Scientist: The target is a ThiamineS protein from Micrococcales, or possibly one domain of it: MAELHTRTAPGGTAGVDGRDRAPRTVTVRYFAAAEEVTGRSEEELVVAGGTIRDLRAALLARYGDAMGAVVRTGSFLVDGVVETDDAAPLAGRVDVLPPFAGG

The starting design is a 76-residue minibinder: SREKLERLFEKMRRIGRRHGKDAADAIDSVIEGHEARGEDTPAADARLMRTFRGVGPIISPAMAREVDAEVEKYLN

What is the site like?

Colleague: Target strands supply hydrophobic Phe31, Leu77 and Leu97, along with charged Arg29, Arg93 and Asp95. Loops contribute Asp79 through Val82 and Phe100, and a helix adds Glu35. All structures and outcomes here are computed, not measured. The starting binder has no reliable pose.

Scientist: So its residues have no known partners. Does changing arginine 37 to histidine in helix 2, with arginine 47 to phenylalanine in helix 3, strengthen its hold?

Colleague: No, predicted binding gets weaker. The pose remains uncertain, so contacts offer no explanation.

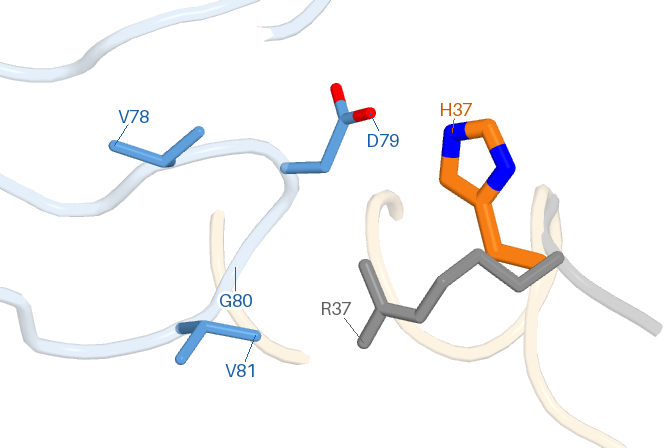
Arginine 37 to histidine near target Val78 through Val81, with the old side chain gray, the new one orange and target residues blue. In every panel, a dashed line is a polar contact in that particular model; some don't hold up in repeat predictions, and the text doesn't count them.

Scientist: From the same start, would arginine 47 to glutamate and threonine 51 to serine, both in helix 3, give a stronger or weaker binder?

Colleague: Far stronger, by prediction, and this becomes the running best. A defined pose appears. Ser51 hydrogen-bonds to the backbone of target Val82, while Glu47 rests against target Val81, despite the like charge of nearby Glu83. Neither substitution can take sole credit.

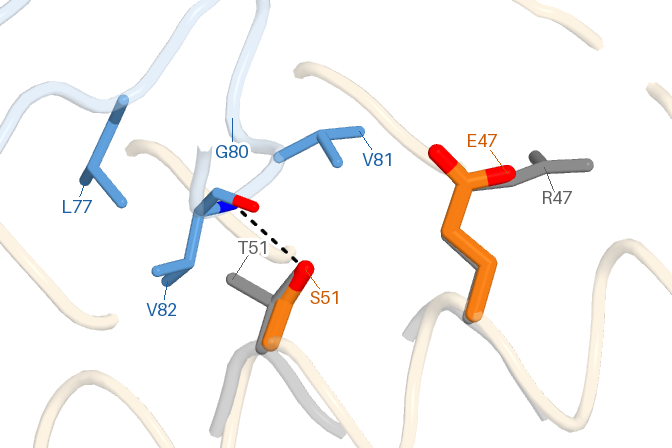
Arginine 47 to glutamate and threonine 51 to serine, with target Leu77 and Gly80 through Val82.

Scientist: Does serine 51 to tyrosine, replacing that backbone-bonding residue, sacrifice strength?

Colleague: Yes, a great deal of predicted strength, and the pose becomes unreliable. An aromatic ring is probably too bulky so close to the target loop.

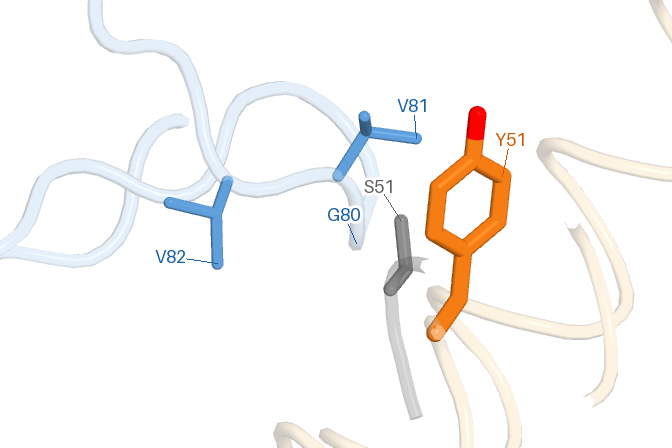
Serine 51 to tyrosine beside target Gly80, Val81 and Val82.

Scientist: In helix 2, Val30 grazes target Leu77 and Gly80, and Glu32 has no consistent partner. Do valine 30 to threonine and glutamate 32 to glutamine hurt binding?

Colleague: Yes, badly, in the prediction. Thr30 hydrogen-bonds to the target's Gly80 backbone, and Gln32 to its Arg29 and Arg93. Binder Ile58 gains packing on target Val82, but Ser51 loses its bond there. The new bonds may not repay that shift, or the lost charge near those arginines.

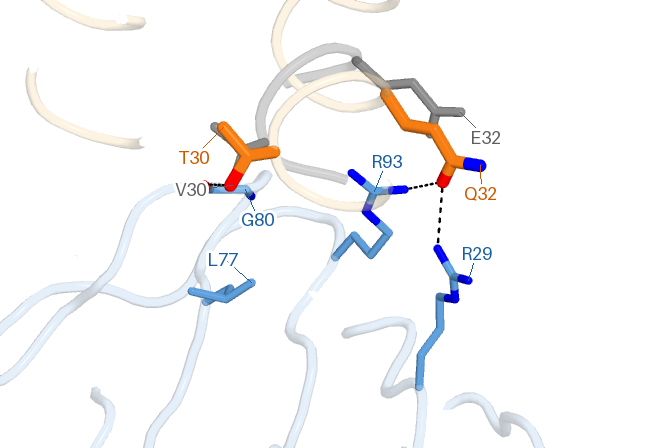
Valine 30 to threonine and glutamate 32 to glutamine, with target Arg29, Leu77, Gly80 and Arg93.

Scientist: Asp22, in helix 2, lies against target Phe31 and Phe100 and hydrogen-bonds to the Ala32 backbone, near the like-charged Glu35. Could aspartate 22 to glutamate boost predicted affinity?

Colleague: No, it is predicted to reduce binding. Glu22 touches target Ala32 and Phe100 but loses the hydrogen bond and the Phe31 contact. With the charge unchanged, the extra length seems to spoil the fit.

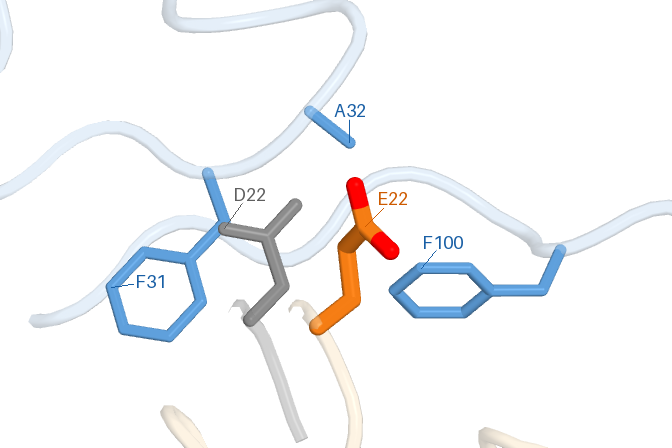
Aspartate 22 to glutamate among target Phe31, Ala32 and Phe100.

Scientist: In helix 3, Glu47 rests on target Val81 and Ile59 on target Phe100. Rate glutamate 47 to arginine with isoleucine 59 to phenylalanine.

Colleague: Harmful, by prediction. Arg47 only brushes Val81, and Phe59 finds no partner beyond Phe100. Looser packing at 47 or extra bulk at 59 could be responsible.

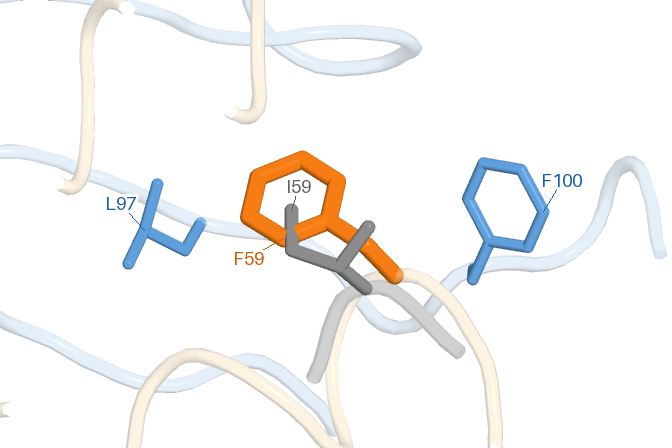
Isoleucine 59 to phenylalanine near target Leu97 and Phe100.

Scientist: Asp25, in helix 2, sits against target Phe31. Does aspartate 25 to arginine strengthen the hold?

Colleague: Yes, it strengthens predicted binding and becomes the running best. Arg25 keeps Phe31, hydrogen-bonds to the target's Tyr30 backbone and forms a salt bridge with its Glu35. Positive charge apparently suits this spot, even with target Arg29 nearby.

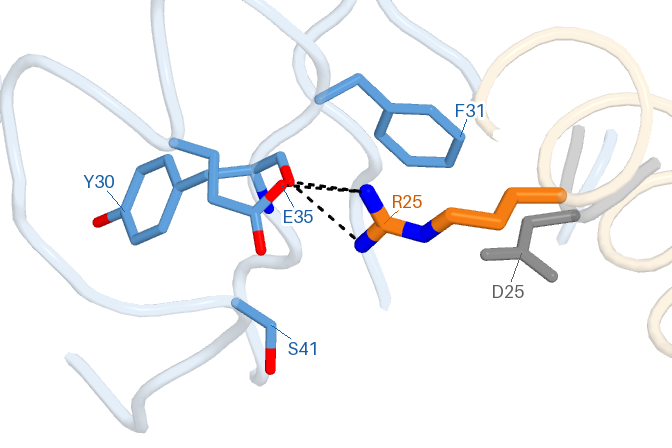
Aspartate 25 to arginine with target Tyr30, Phe31, Glu35 and Ser41.

Scientist: Arg37 hydrogen-bonds to the backbone of target Asp79, and Val55, in helix 3, packs against target Leu77. Would arginine 37 to alanine with valine 55 to lysine be stronger or weaker?

Colleague: Much weaker, as modelled. Ala37 has no lasting contact, Lys55 just skims target Ser75, and binder Ile58 comes away from target Ser75, Leu97 and Phe100. A charge in the hydrophobic patch plausibly disrupts it, though the lost hydrogen bond may matter too.

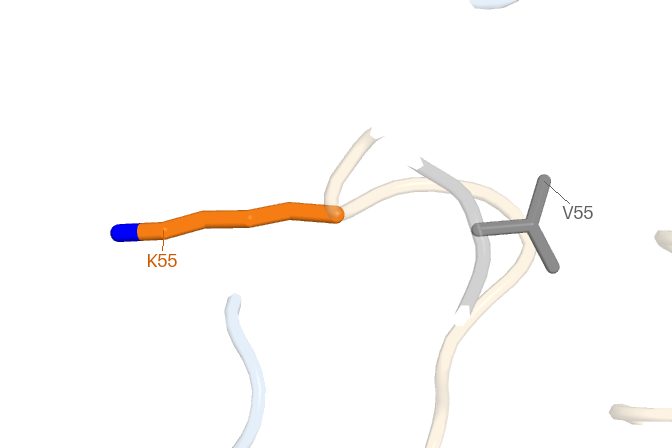
Valine 55 to lysine, with the old binder laid onto the new pose and no target residue close enough to draw.

Scientist: Ser51 now only grazes target Gly80 through Val82, and Pro57, also in helix 3, has no steady partner. Do serine 51 to asparagine and proline 57 to lysine sacrifice strength?

Colleague: No, predicted strength improves, and both join the running best. Asn51 packs against target Val81 and hydrogen-bonds to the Val82 backbone, although Glu47 loosens from Val81. Lys57 makes no steady contact. Asparagine may reach the loop better, and removing proline may steady the helix, but this mutant cannot separate those effects.

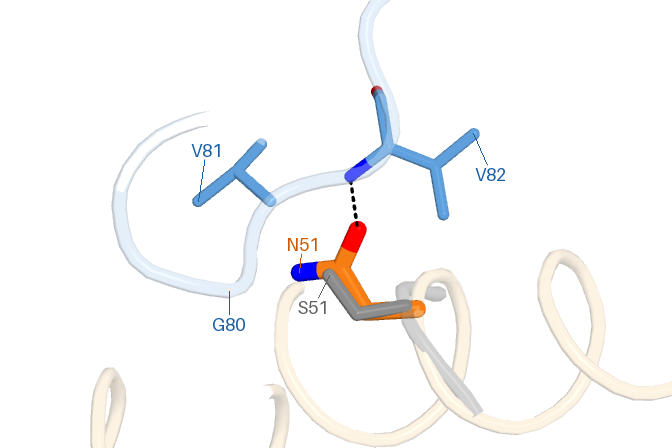
Serine 51 to asparagine beside target Gly80, Val81 and Val82.

Scientist: With Glu47 just brushing target Val81, does glutamate 47 to aspartate hurt?

Colleague: No, computed binding is essentially unchanged, and Glu47 stays. Asp47 has no stable contact, suggesting that the light touch contributes little.

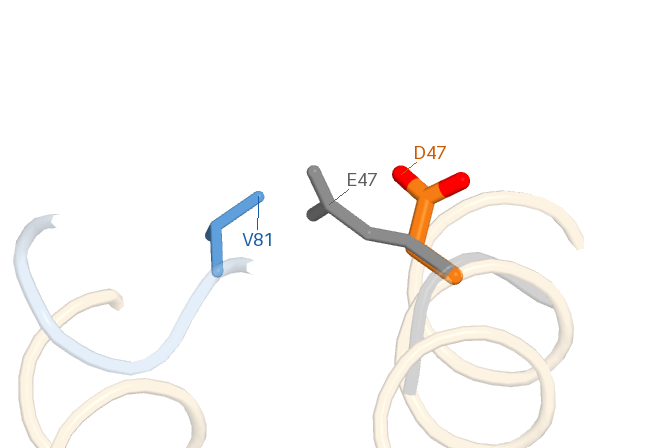
Glutamate 47 to aspartate near target Val81.

Scientist: Gly33, in helix 2, lightly touches target Asp79, as Glu47 does Val81. Could glycine 33 to histidine with glutamate 47 to methionine boost predicted affinity?

Colleague: No, modelled binding drops sharply. Met47 still only skims Val81. His33 presses on target Asp79 through Val81 and bonds to the Asp79 backbone, while binder Arg37 loses its own bond there. Histidine may crowd the loop, though methionine could share the blame.

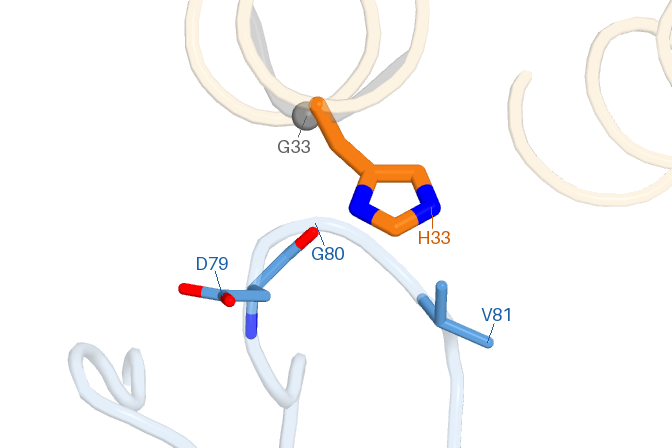
Glycine 33 to histidine against target Asp79, Gly80 and Val81.

Scientist: Asp22 and Asn51 bond to the target backbone at Ala32 and Val82, respectively, and pack alongside. Rate aspartate 22 to phenylalanine with asparagine 51 to phenylalanine.

Colleague: Very harmful, as computed, with no dependable pose left. Phenylalanine side chains cannot make those hydrogen bonds, and the result echoes tyrosine at 51.

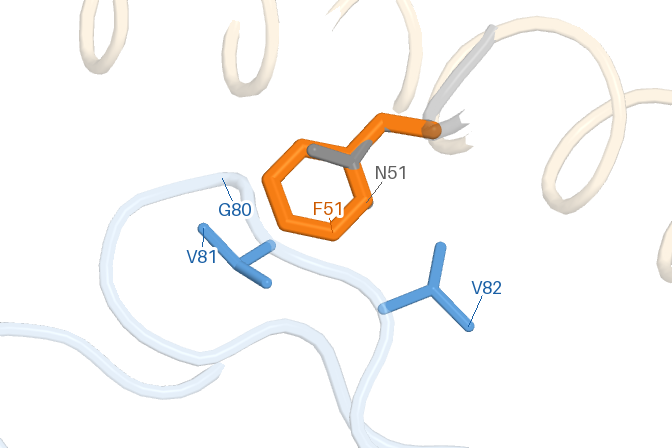
Asparagine 51 to phenylalanine, laid onto the earlier design's pose, with target Gly80 through Val82.

Scientist: Arg50, in helix 3, has no regular partner, while Asn51 holds target Val81 and Val82. Does arginine 50 to phenylalanine with asparagine 51 to aspartate strengthen the hold?

Colleague: No, predicted binding stays roughly where it was, so neither is kept. Phe50 finds no partner either. Asp51 packs on both valines and retains the backbone bond, presumably because it shares asparagine's shape.

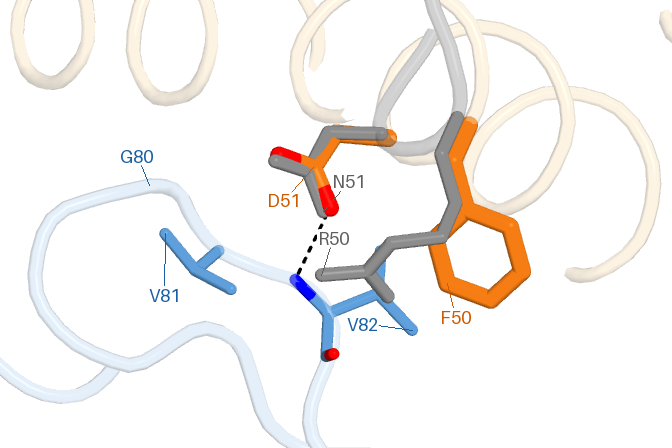
Arginine 50 to phenylalanine and asparagine 51 to aspartate, with target Gly80 through Val82.

Scientist: Arg25 contacts target Tyr30 and Phe31, and its neighbor Ala26 grazes target Phe31, Leu77 and Leu97. Would arginine 25 to aspartate with alanine 26 to methionine be stronger or weaker?

Colleague: Far weaker, by prediction. Asp25 keeps only Phe31. Met26 packs against target Phe31, Asp95 and Leu97, but binder Val55 loses target Leu77. Reversing the earlier helpful substitution probably costs something, and methionine may wedge the surfaces apart.

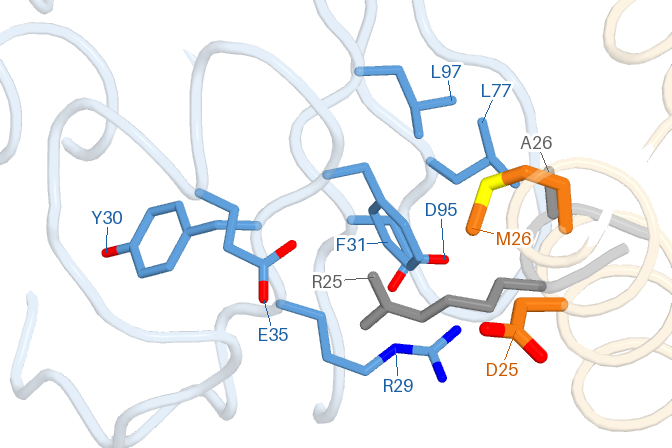
Arginine 25 to aspartate and alanine 26 to methionine, with target Tyr30, Phe31, Glu35, Leu77, Asp95 and Leu97.

Scientist: Glu32 now forms a salt bridge with target Arg93, and Arg25 still holds Tyr30 and Phe31. Do arginine 25 to glutamate and glutamate 32 to isoleucine sacrifice strength?

Colleague: Yes, predicted strength is sacrificed. Glu25 retains just Phe31, and Ile32 loses the bridge with nothing to replace it. Both plausibly worsen the charge match.

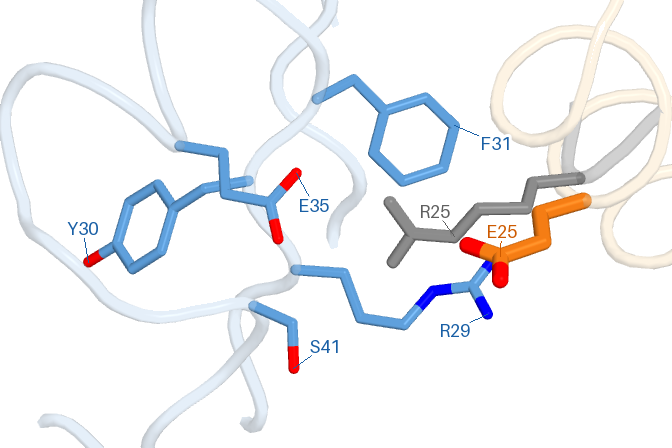
Arginine 25 to glutamate with target Arg29, Tyr30, Phe31 and Glu35.

Scientist: Given Arg25's same contacts and Arg50's lack of any, do arginine 25 to lysine and arginine 50 to lysine hurt?

Colleague: No, modelled binding is essentially unchanged, and the arginines stay. Lys50 remains unpartnered. Lys25 packs on target Phe31 without the Tyr30 bond, which suggests that positive charge matters more than that bond.

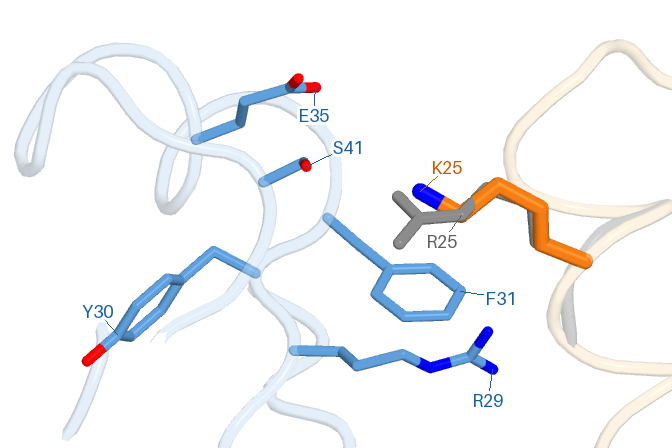
Arginine 25 to lysine with target Arg29, Tyr30, Phe31 and Glu35.

Scientist: Lys21, in helix 2, forms a salt bridge with target Glu35. Could lysine 21 to arginine boost predicted affinity?

Colleague: No, binding is expected to stay level, so Lys21 remains. Arg21 keeps the bridge, and binder Arg25 gains a bond to the target's Ser41 backbone without evident benefit. Either positive residue seems to serve.

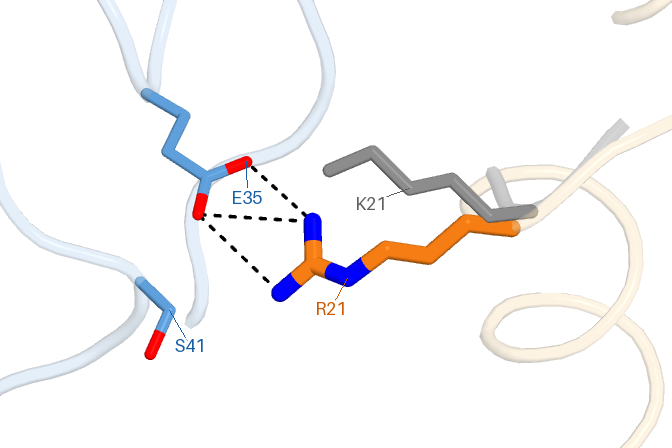
Lysine 21 to arginine near target Glu35 and Ser41.

Scientist: Which design is best overall?

Colleague: The one carrying Arg25, Glu47, Asn51 and Lys57, with a confidently modelled interface and far better predicted binding than the start: SREKLERLFEKMRRIGRRHGKDAARAIDSVIEGHEARGEDTPAADAELMRNFRGVGKIISPAMAREVDAEVEKYLN

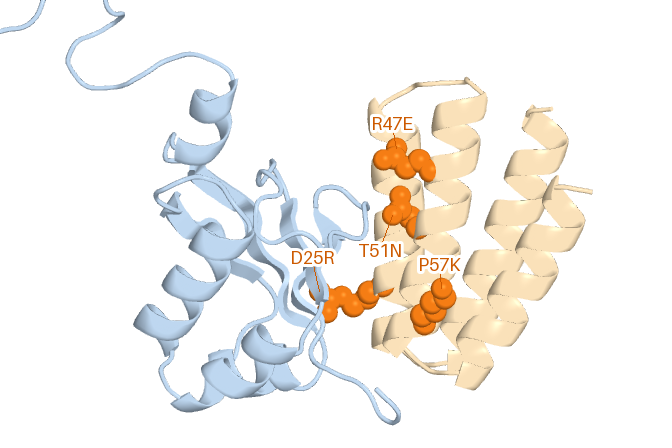
The final complex, with the target pale blue, the binder pale orange and side chains differing from the start as orange spheres.

Scientist: What does this target want from a binder?

Colleague: The predictions favor hydrophobic packing ringed by well-fitted polar residues. On binder helix 3, Val55, Ile58 and Ile59 cover target Leu77, Leu97 and Phe100, while 51 needs a compact polar side chain, such as asparagine or aspartate, for the Val82 backbone.

On helix 2, they favor positive residues at 21 and 25 near target Glu35, and a short aspartate at 22 for the Ala32 backbone. Binder Ser29, Glu32 and Arg37 pair with target Asp95, Arg93 and the Asp79 backbone, respectively.

They disfavor aromatics at 51, extra length at 22 and acids at 25. Less certainly, because these came in paired substitutions, avoid bulk at 26 or 33 and charge at 55. New contacts are a poor guide when they displace existing ones.